# Designing a minibinder for a nucleotidyltransferase domain

How does a small helical protein grip a site made mostly of loops, where acidic residues sit beside exposed nonpolar ones? Charged groups and backbone atoms give up water when covered, while nonpolar groups need a close fit. The site here belongs to a nucleotidyltransferase domain-containing protein from Pseudomonadota, and the binder has 94 residues.

Target sequence: MDTGLSPQVVEKILTEFRKFPQLETAILYGSRALGTYKAGSDIDLSFLGKDLNQELVWKVSEALDDTLLPYVFDLSLLETIDNPDLKDHITRVGVVFYQREQHGCQPLTTRHEDS

Starting binder: NSEEEERRVKELIREILKLYREGKRLVARMRRLGIKTEEDARMARVLLKELEVAREQLLYLIKNHKAFAENAAVIKGFMEKLIGDMRALIAKNQ

Predicted complex (target, then binder):
């Protein structure tokens, strides 16, 4: 996936996202997802999370500001987007930028001692 | 104290980034619509002057605030690109 963002920039962003357990998925859309970006294009992200709300999105925005990166972040909570065409567009053309690590990668305690 | 000084430097960097973002928006608008009037050109020159001041503030931070020198240097690189873009648009003025 070519977003036009250096690995160092991406890692700074992901480091902030990991601080918010309620942030489960960040979907990149817009020019950086389509590959039509310019160097200074916005970073358009839409968020998903069962316990995520707008106040937490504002806190994520504040955390990204603290990285002192020069990019403009356009952040939204996917479920609160009122424009159905935009919501459908993000779902169809967006790419997963961040996915929170879930329990699926953890070692399983054996529970099949029946075997 | 050291914590208050750190807070003041962070706020300065945030103001510089706010100005940087204003400059990027102006360049994007002018590329799309062109610089069509002398008023547009004058507005661009005013913002360019403010960006050049911000660049000097970044140089000051690089020299005098080691904790922020790397961040300031990265921002300065983006600022230099923006200043160059804005100068080119103003010079093209057609």
């Amino acid at each position: 996936m070519d977003t036009g963002l250096s690995p160092q920039v991406v890692e700074k962003i992901l480091t902030e996202f990991r601080k918010f357990p309620q942030l489960e998925t960040a979907i990149l859309y817009g020019s950086r997802a389509l590959g039509t970006y310019k160097a200074g294009s916005d970073i358009d992200l839409s968020f998903l999370g069962k316990d995520l709300n707008q106040e937490l999105v504002w806190k994520v925005s504040e955390a990204l500001d603290d990285t002192l990166l020069p990019y403009v972040f356009d952040l939204s909570l996917l479920e609160t987007i009122d424009n159905p065409d935009l919501k459908d567009h993000i779902t169809r053309v967006g790419v997963v930028f961040y996915q929170r690590e879930q329990h699926g990668c953890q070692p399983l305690t054996t529970r099949h001692e029946d075997s | 104290n050291s914590e208050e000084e750190e807070r003041r430097v962070k706020e300065l960097i945030r103001e510089i980034l706010k100005l940087y973002r204003e400059g990027k928006r102006l360049v994007a608008r002018m590329r799309r619509l062109g610089i069509k009037t002398e008023e547009d050109a004058r507005m661009a020159r005013v913002l360019l002057k403010e960006l050049e001041v911000a660049r000097e503030q970044l140089l000051y931070l690089i020299k005098n605030h080691k904790a922020f020198a790397e961040n300031a240097a990265v921002i300065k690189g983006f600022m230099e690109k923006l200043i160059g873009d804005m100068r080119a648009l103003i010079a093209k003025n057609q």

All structures are computer models, and the effects on binding are predicted from them rather than measured. The starting binder, our first lead, has no reliably modelled position on the target. Each design mutates the current lead and is compared with it.

## R14K

Should R14K be avoided?

Result: No, it greatly boosts predicted binding. The binder now settles into a defined pose, with Lys14 in its first helix forming a salt bridge to target Asp66 and resting against target Leu68. Arginine is also positive, so charge alone cannot explain the gain; lysine's smaller tip may fit better. This design becomes the current lead.

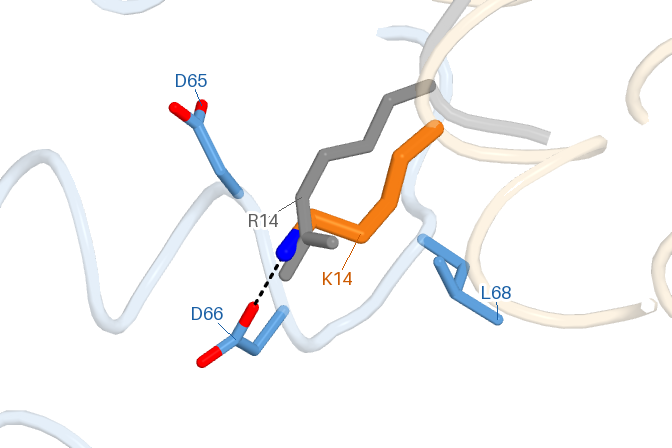
R14K near target Asp65, Asp66 and Leu68, with the old side chain gray, the new one orange and target residues blue. In every panel, a dashed line is a polar contact in that particular model; some don't hold up in repeat predictions, and the text doesn't count them.

## F78Q

How should F78Q rank against the current lead?

Result: Far below it in predicted binding. Phe78, in the binder's third helix, lies against target Gly40, Pro70 and Tyr71. With glutamine, the model cannot place the binder reliably. A polar amide is probably a poor replacement for a flat ring on this surface.

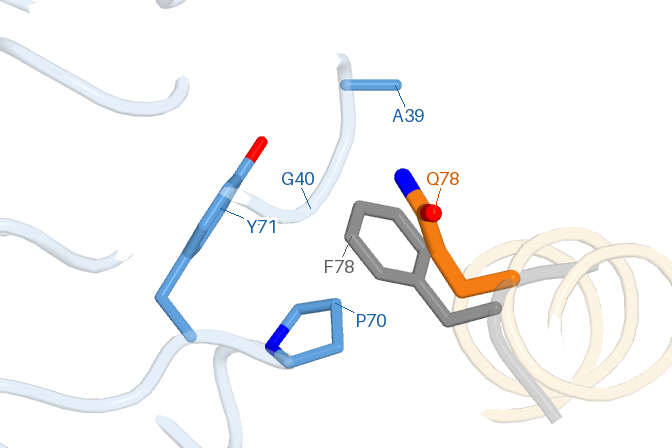
F78Q with target Ala39, Gly40, Pro70 and Tyr71.

## L17I

Is L17I an upgrade?

Result: Yes, a predicted upgrade. In the binder's first helix, Leu17 touches target Leu68, Leu69 and Pro70. Ile17 keeps Leu68 and Pro70 but lets go of Leu69, while binder Tyr20 gains contact with Pro70. Branching nearer the backbone may let the helix sit more snugly. The current lead now carries R14K+L17I.

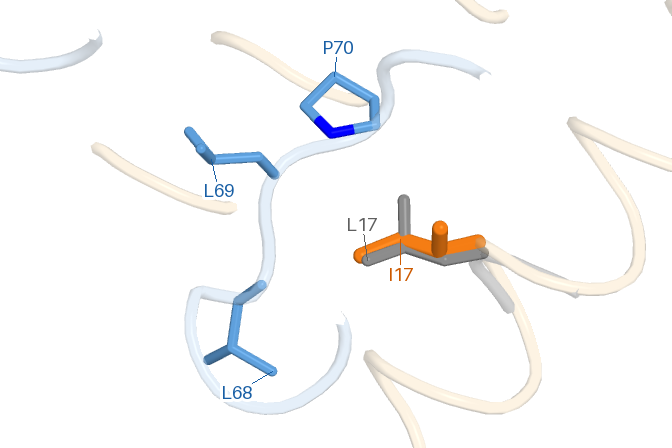
L17I beside target Leu68, Leu69 and Pro70.

## I17R

Should I17R be avoided?

Result: Yes, predicted binding drops sharply. Ile17 covers target Leu68 and Pro70, whereas the arginine variant has no dependable pose. Although the site is acidic, this spot is nonpolar and probably cannot accommodate a long, charged side chain.

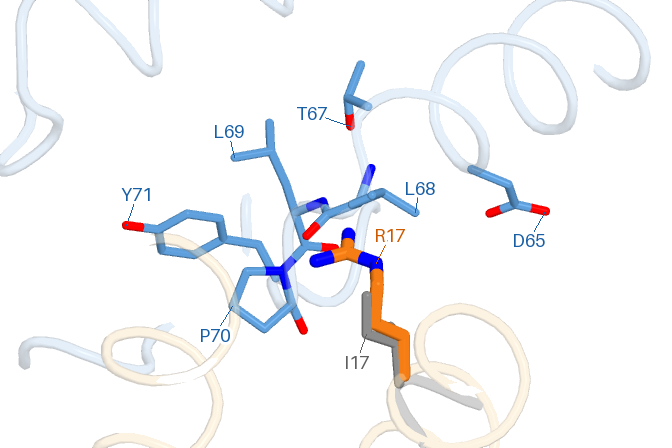
I17R laid onto the earlier design's pose, with target Asp65, Thr67, Leu68, Leu69, Pro70 and Tyr71.

## M30I

Where should M30I rank against the current lead?

Result: About level in predicted binding. Neither methionine nor isoleucine at this position in the binder's first helix makes lasting contact with the target. Met30 stays.

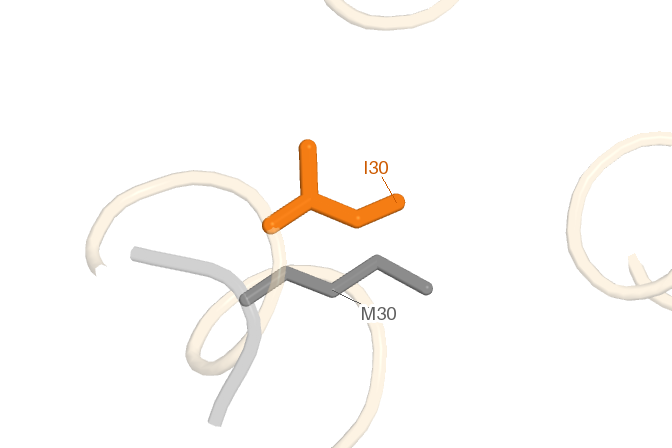
M30I, with no target residue close enough to draw.

## K14A

Is K14A an upgrade?

Result: No, a large predicted downgrade. Binder Lys14 lies against target Asp66 and Leu68 and forms a salt bridge with Asp66, but alanine only grazes Leu68. Binder Asn71 also loses its hydrogen bond to the Leu68 backbone. The missing charge and reach probably both matter.

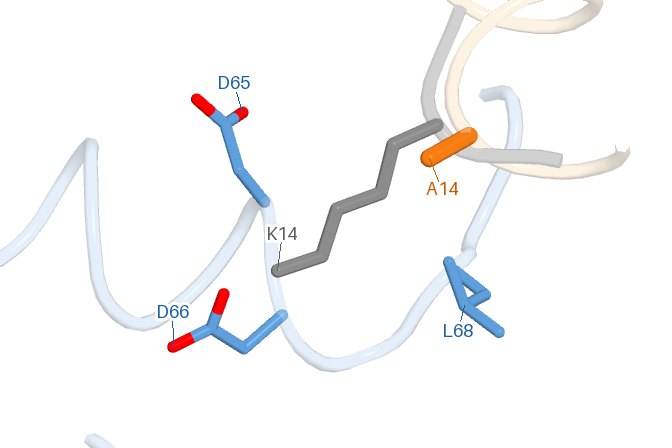
K14A with target Asp65, Asp66 and Leu68.

## K14V

Should K14V be avoided?

Result: Yes, computed binding falls steeply. Valine only brushes target Asp65 and Leu68, and the salt bridge to Asp66 is gone. Taken with arginine and alanine, this suggests that binder position 14 needs lysine's particular combination of length, shape and charge.

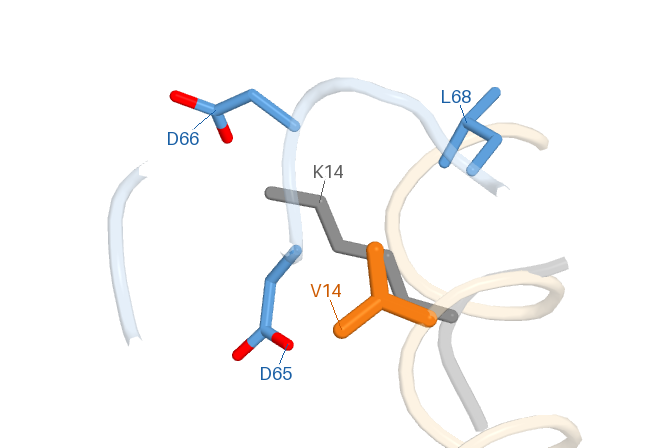
K14V with target Asp65, Asp66 and Leu68.

## F78R

How should F78R rank against the current lead?

Result: Far below it, the model predicts. In this lead, binder Phe78 covers target Ala39, Gly40, Pro70 and Tyr71. Arginine leaves the pose uncertain. It is large and has a flat tip, but burying its charge against these uncharged residues is likely costly.

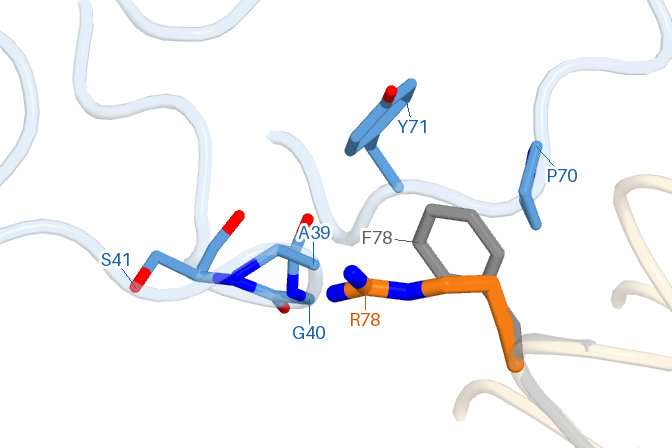
F78R laid onto the earlier design's pose, with target Ala39, Gly40, Ser41, Pro70 and Tyr71.

## Y20N

Is Y20N an upgrade?

Result: No, a major downgrade in predicted binding. Tyr20, in the binder's first helix, rests on target Pro70, and with asparagine no convincing pose emerges. Aromatic rings pair well with proline, and a short amide probably cannot provide the same cover.

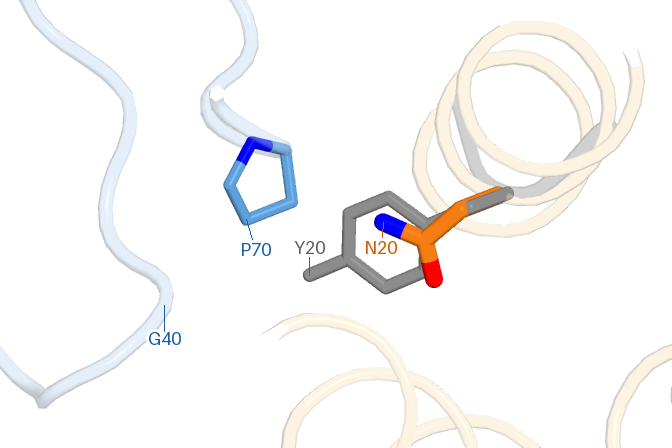
Y20N laid onto the earlier design's pose, with target Gly40 and Pro70.

## K10H+N71A

Should K10H+N71A be avoided?

Result: No, the pair boosts predicted binding. In the binder's first helix, Lys10 only skims target Leu68, whereas His10 fits against Asp66 and Leu68 and hydrogen bonds to the Asp66 backbone. In the third helix, replacing Asn71 gives up a hydrogen bond to the target's Leu68 backbone, leaving Ala71 just within reach of that residue.

Nearby, binder Phe68 gains contact with target Leu68, and binder Lys14 shifts its packing from Asp66 to Asp65 while keeping its salt bridge. The new contacts may outweigh the lost bond, but neither mutation can be credited alone. Both join the current lead.

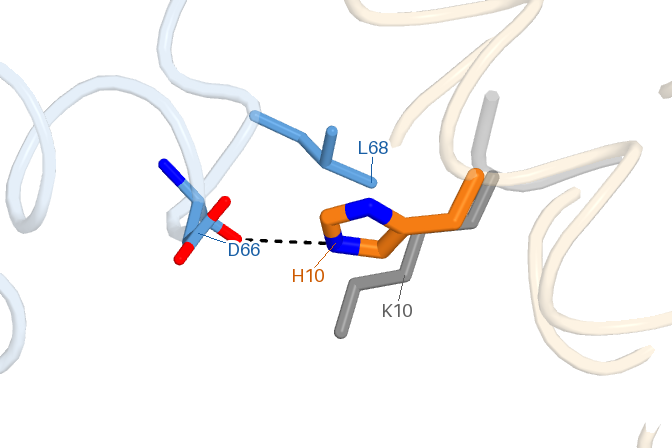
K10H with target Asp66 and Leu68.

## T37S

Where should T37S rank against the current lead?

Result: Roughly level in computed binding. Thr37 sits in a binder loop and has no persistent contact with the target, nor does serine, so removing a methyl group changes little. Thr37 stays.

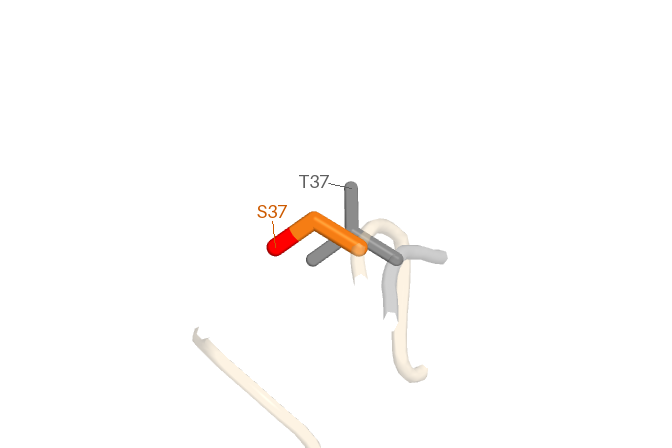
T37S, with no target residue close enough to draw.

## K24Q

Is K24Q an upgrade?

Result: No, a steep predicted downgrade. Lys24, in the binder's first helix, forms a salt bridge with target Asp42 and a hydrogen bond to the Gly40 backbone. The glutamine variant cannot be placed with confidence. Glutamine can donate hydrogen bonds, so the loss suggests that lysine's charge or extra length is needed.

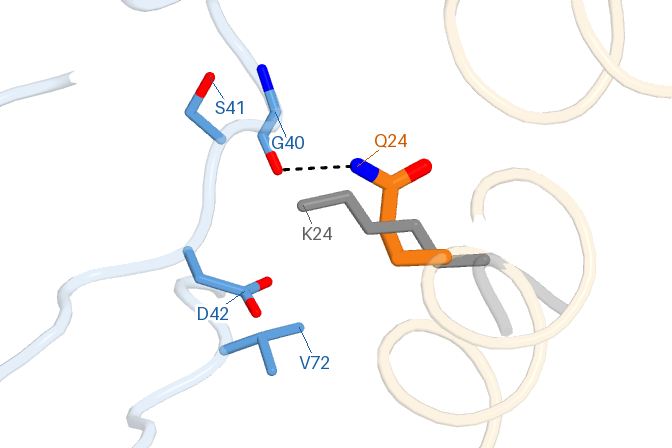
K24Q with target Gly40, Ser41, Asp42 and Val72.

## M30I on the lead carrying K10H+N71A

Should M30I be avoided in this background?

Result: Not necessarily; it is predicted to be about neutral. As before, neither side chain at binder position 30 steadily engages the target. The current lead keeps Met30.

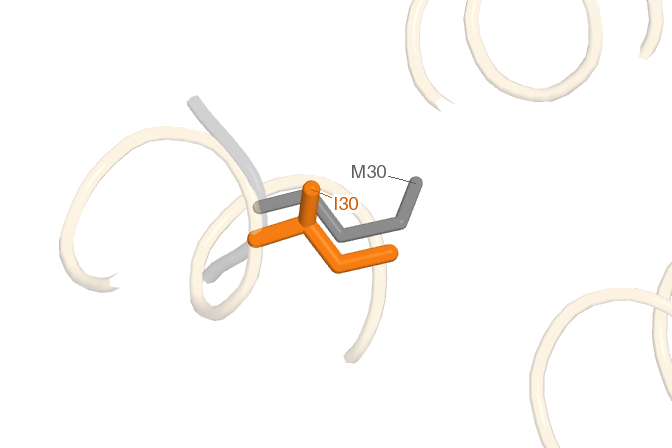
M30I in this background, with no target residue close enough to draw.

## F78I

How should F78I rank against the current lead?

Result: Far below it in modelled binding. Binder Phe78 spans target Gly40, Pro70 and Tyr71, and isoleucine in its place yields no reliable pose. Nonpolar character alone therefore seems insufficient. Together with glutamine and arginine, this points to a need for a broad aromatic face.

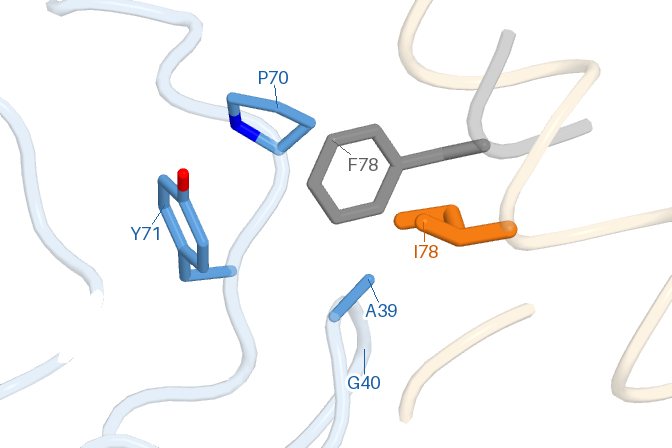
F78I with target Ala39, Gly40, Pro70 and Tyr71.

## A44I+I83M

Is A44I+I83M an upgrade?

Result: No, more of a sidegrade by prediction. Position 44 is in the binder's second helix and position 83 in its third, and neither holds a contact with the target before or after mutation. The pair is not carried forward.

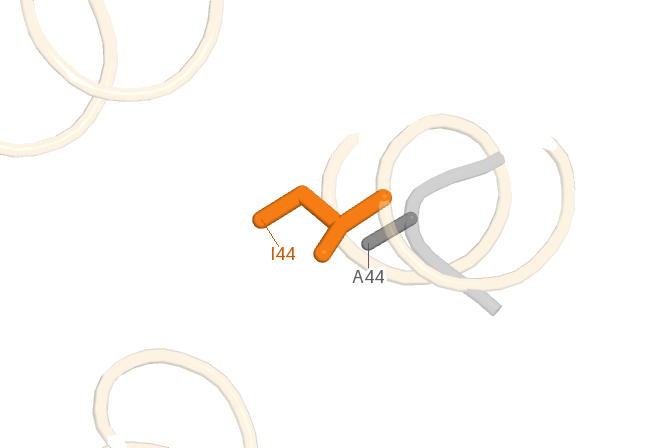
A44I, with no target residue close enough to draw.

## M79I+M86I

Should M79I+M86I be avoided?

Result: Not necessarily; predicted binding is about the same. Both positions lie in the binder's third helix and make no regular target contact with either side chain. Binder Tyr20 does lose its contact with target Pro70, so that contact may not be the whole reason Y20N fares poorly. The current lead is unchanged.

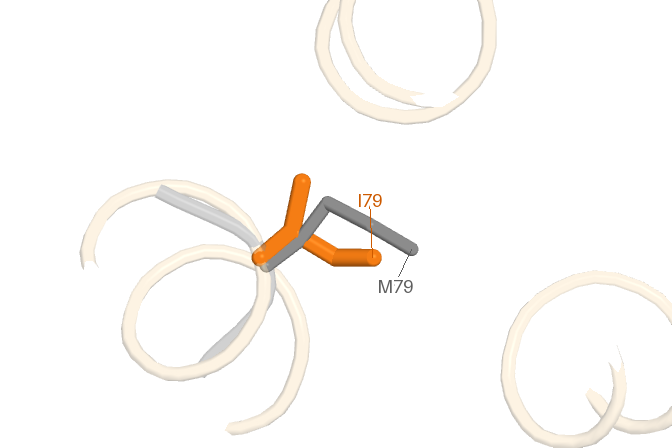
M79I, with no target residue close enough to draw.

## K24S

Where should K24S rank against the current lead?

Result: Far below it in expected binding. Serine makes no stable target contact, giving up lysine's salt bridge to target Asp42 and hydrogen bond to the Gly40 backbone. Binder Tyr20 also slips off target Pro70. As with glutamine, a shorter, neutral side chain seems unable to secure this loop.

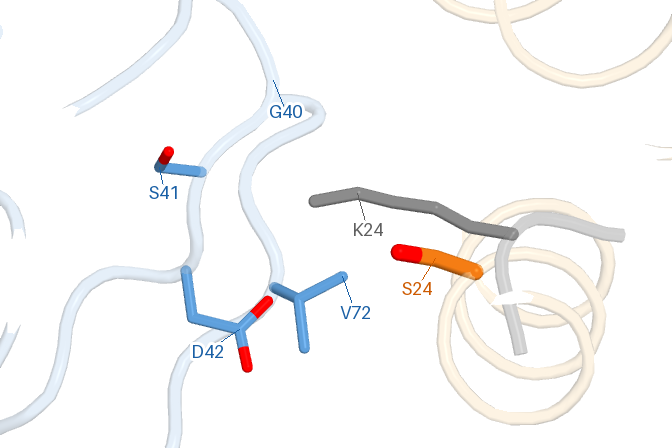
K24S with target Gly40, Ser41, Asp42 and Val72.

## H10Y

Is H10Y an upgrade?

Result: No, a predicted downgrade. Like His10, binder Tyr10 touches target Leu68 and hydrogen bonds to the Asp66 backbone. It adds a further hydrogen bond to Asp66 but no longer packs against that residue. The larger ring may fit less well, though the contacts do not clearly explain the decline. His10 stays.

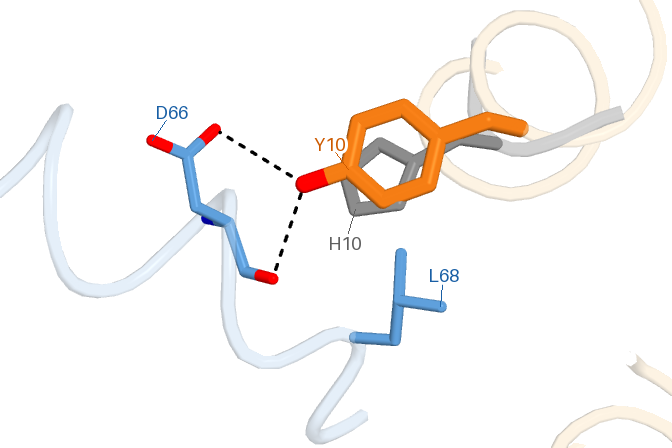
H10Y with target Asp66 and Leu68.

## The final design

The best design carries K10H+R14K+L17I+N71A. Its predicted binding is far better than that of the start, and its interface is modelled with confidence.

Final binder: NSEEEERRVHELIKEIIKLYREGKRLVARMRRLGIKTEEDARMARVLLKELEVAREQLLYLIKNHKAFAEAAAVIKGFMEKLIGDMRALIAKNQ

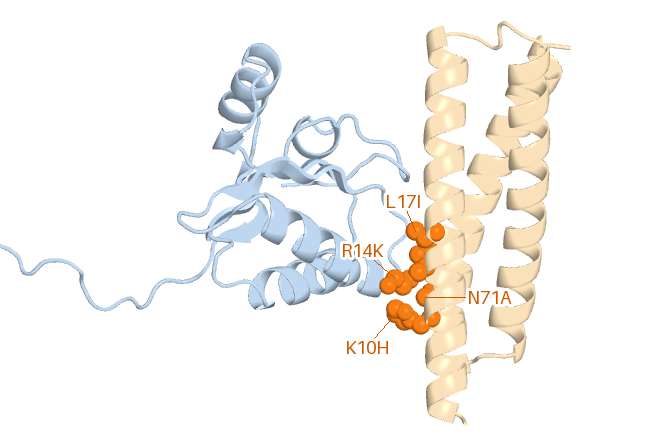
The whole final complex, with the target pale blue, the binder pale orange and side chains that differ from the start as orange spheres.

## What this target wants from a binder

The predictions favor nonpolar cover for the target's Leu68 to Tyr71 loop, supplied by the binder's first and third helices. Binder position 17 does best with isoleucine against target Leu68 and Pro70. Position 78 favors phenylalanine across target Gly40, Pro70 and Tyr71, and position 20 prefers tyrosine to asparagine beside Pro70. Binder Ile13 and Phe68 on target Leu68, and binder Ile75 on target Pro70, complete the cover, though none is mutated here.

Around this patch, the models favor well-placed positive charges: binder Lys14 for target Asp66, and binder Lys24 for target Asp42 and the Gly40 backbone. Binder Arg21, also untested, forms a salt bridge with target Asp65, hydrogen bonds to the Leu69 and Tyr71 backbones and rests on Val72. At binder position 10, histidine is preferred to tyrosine, although its gain over lysine is seen only together with Ala71.

The predictions argue against arginine at binder positions 14, 17 and 78, against shorter neutral replacements for Lys14 or Lys24, and against giving up the rings at 20 and 78. The mutations tried away from the interface, at binder positions 30, 37, 44, 79, 83 and 86, make little predicted difference.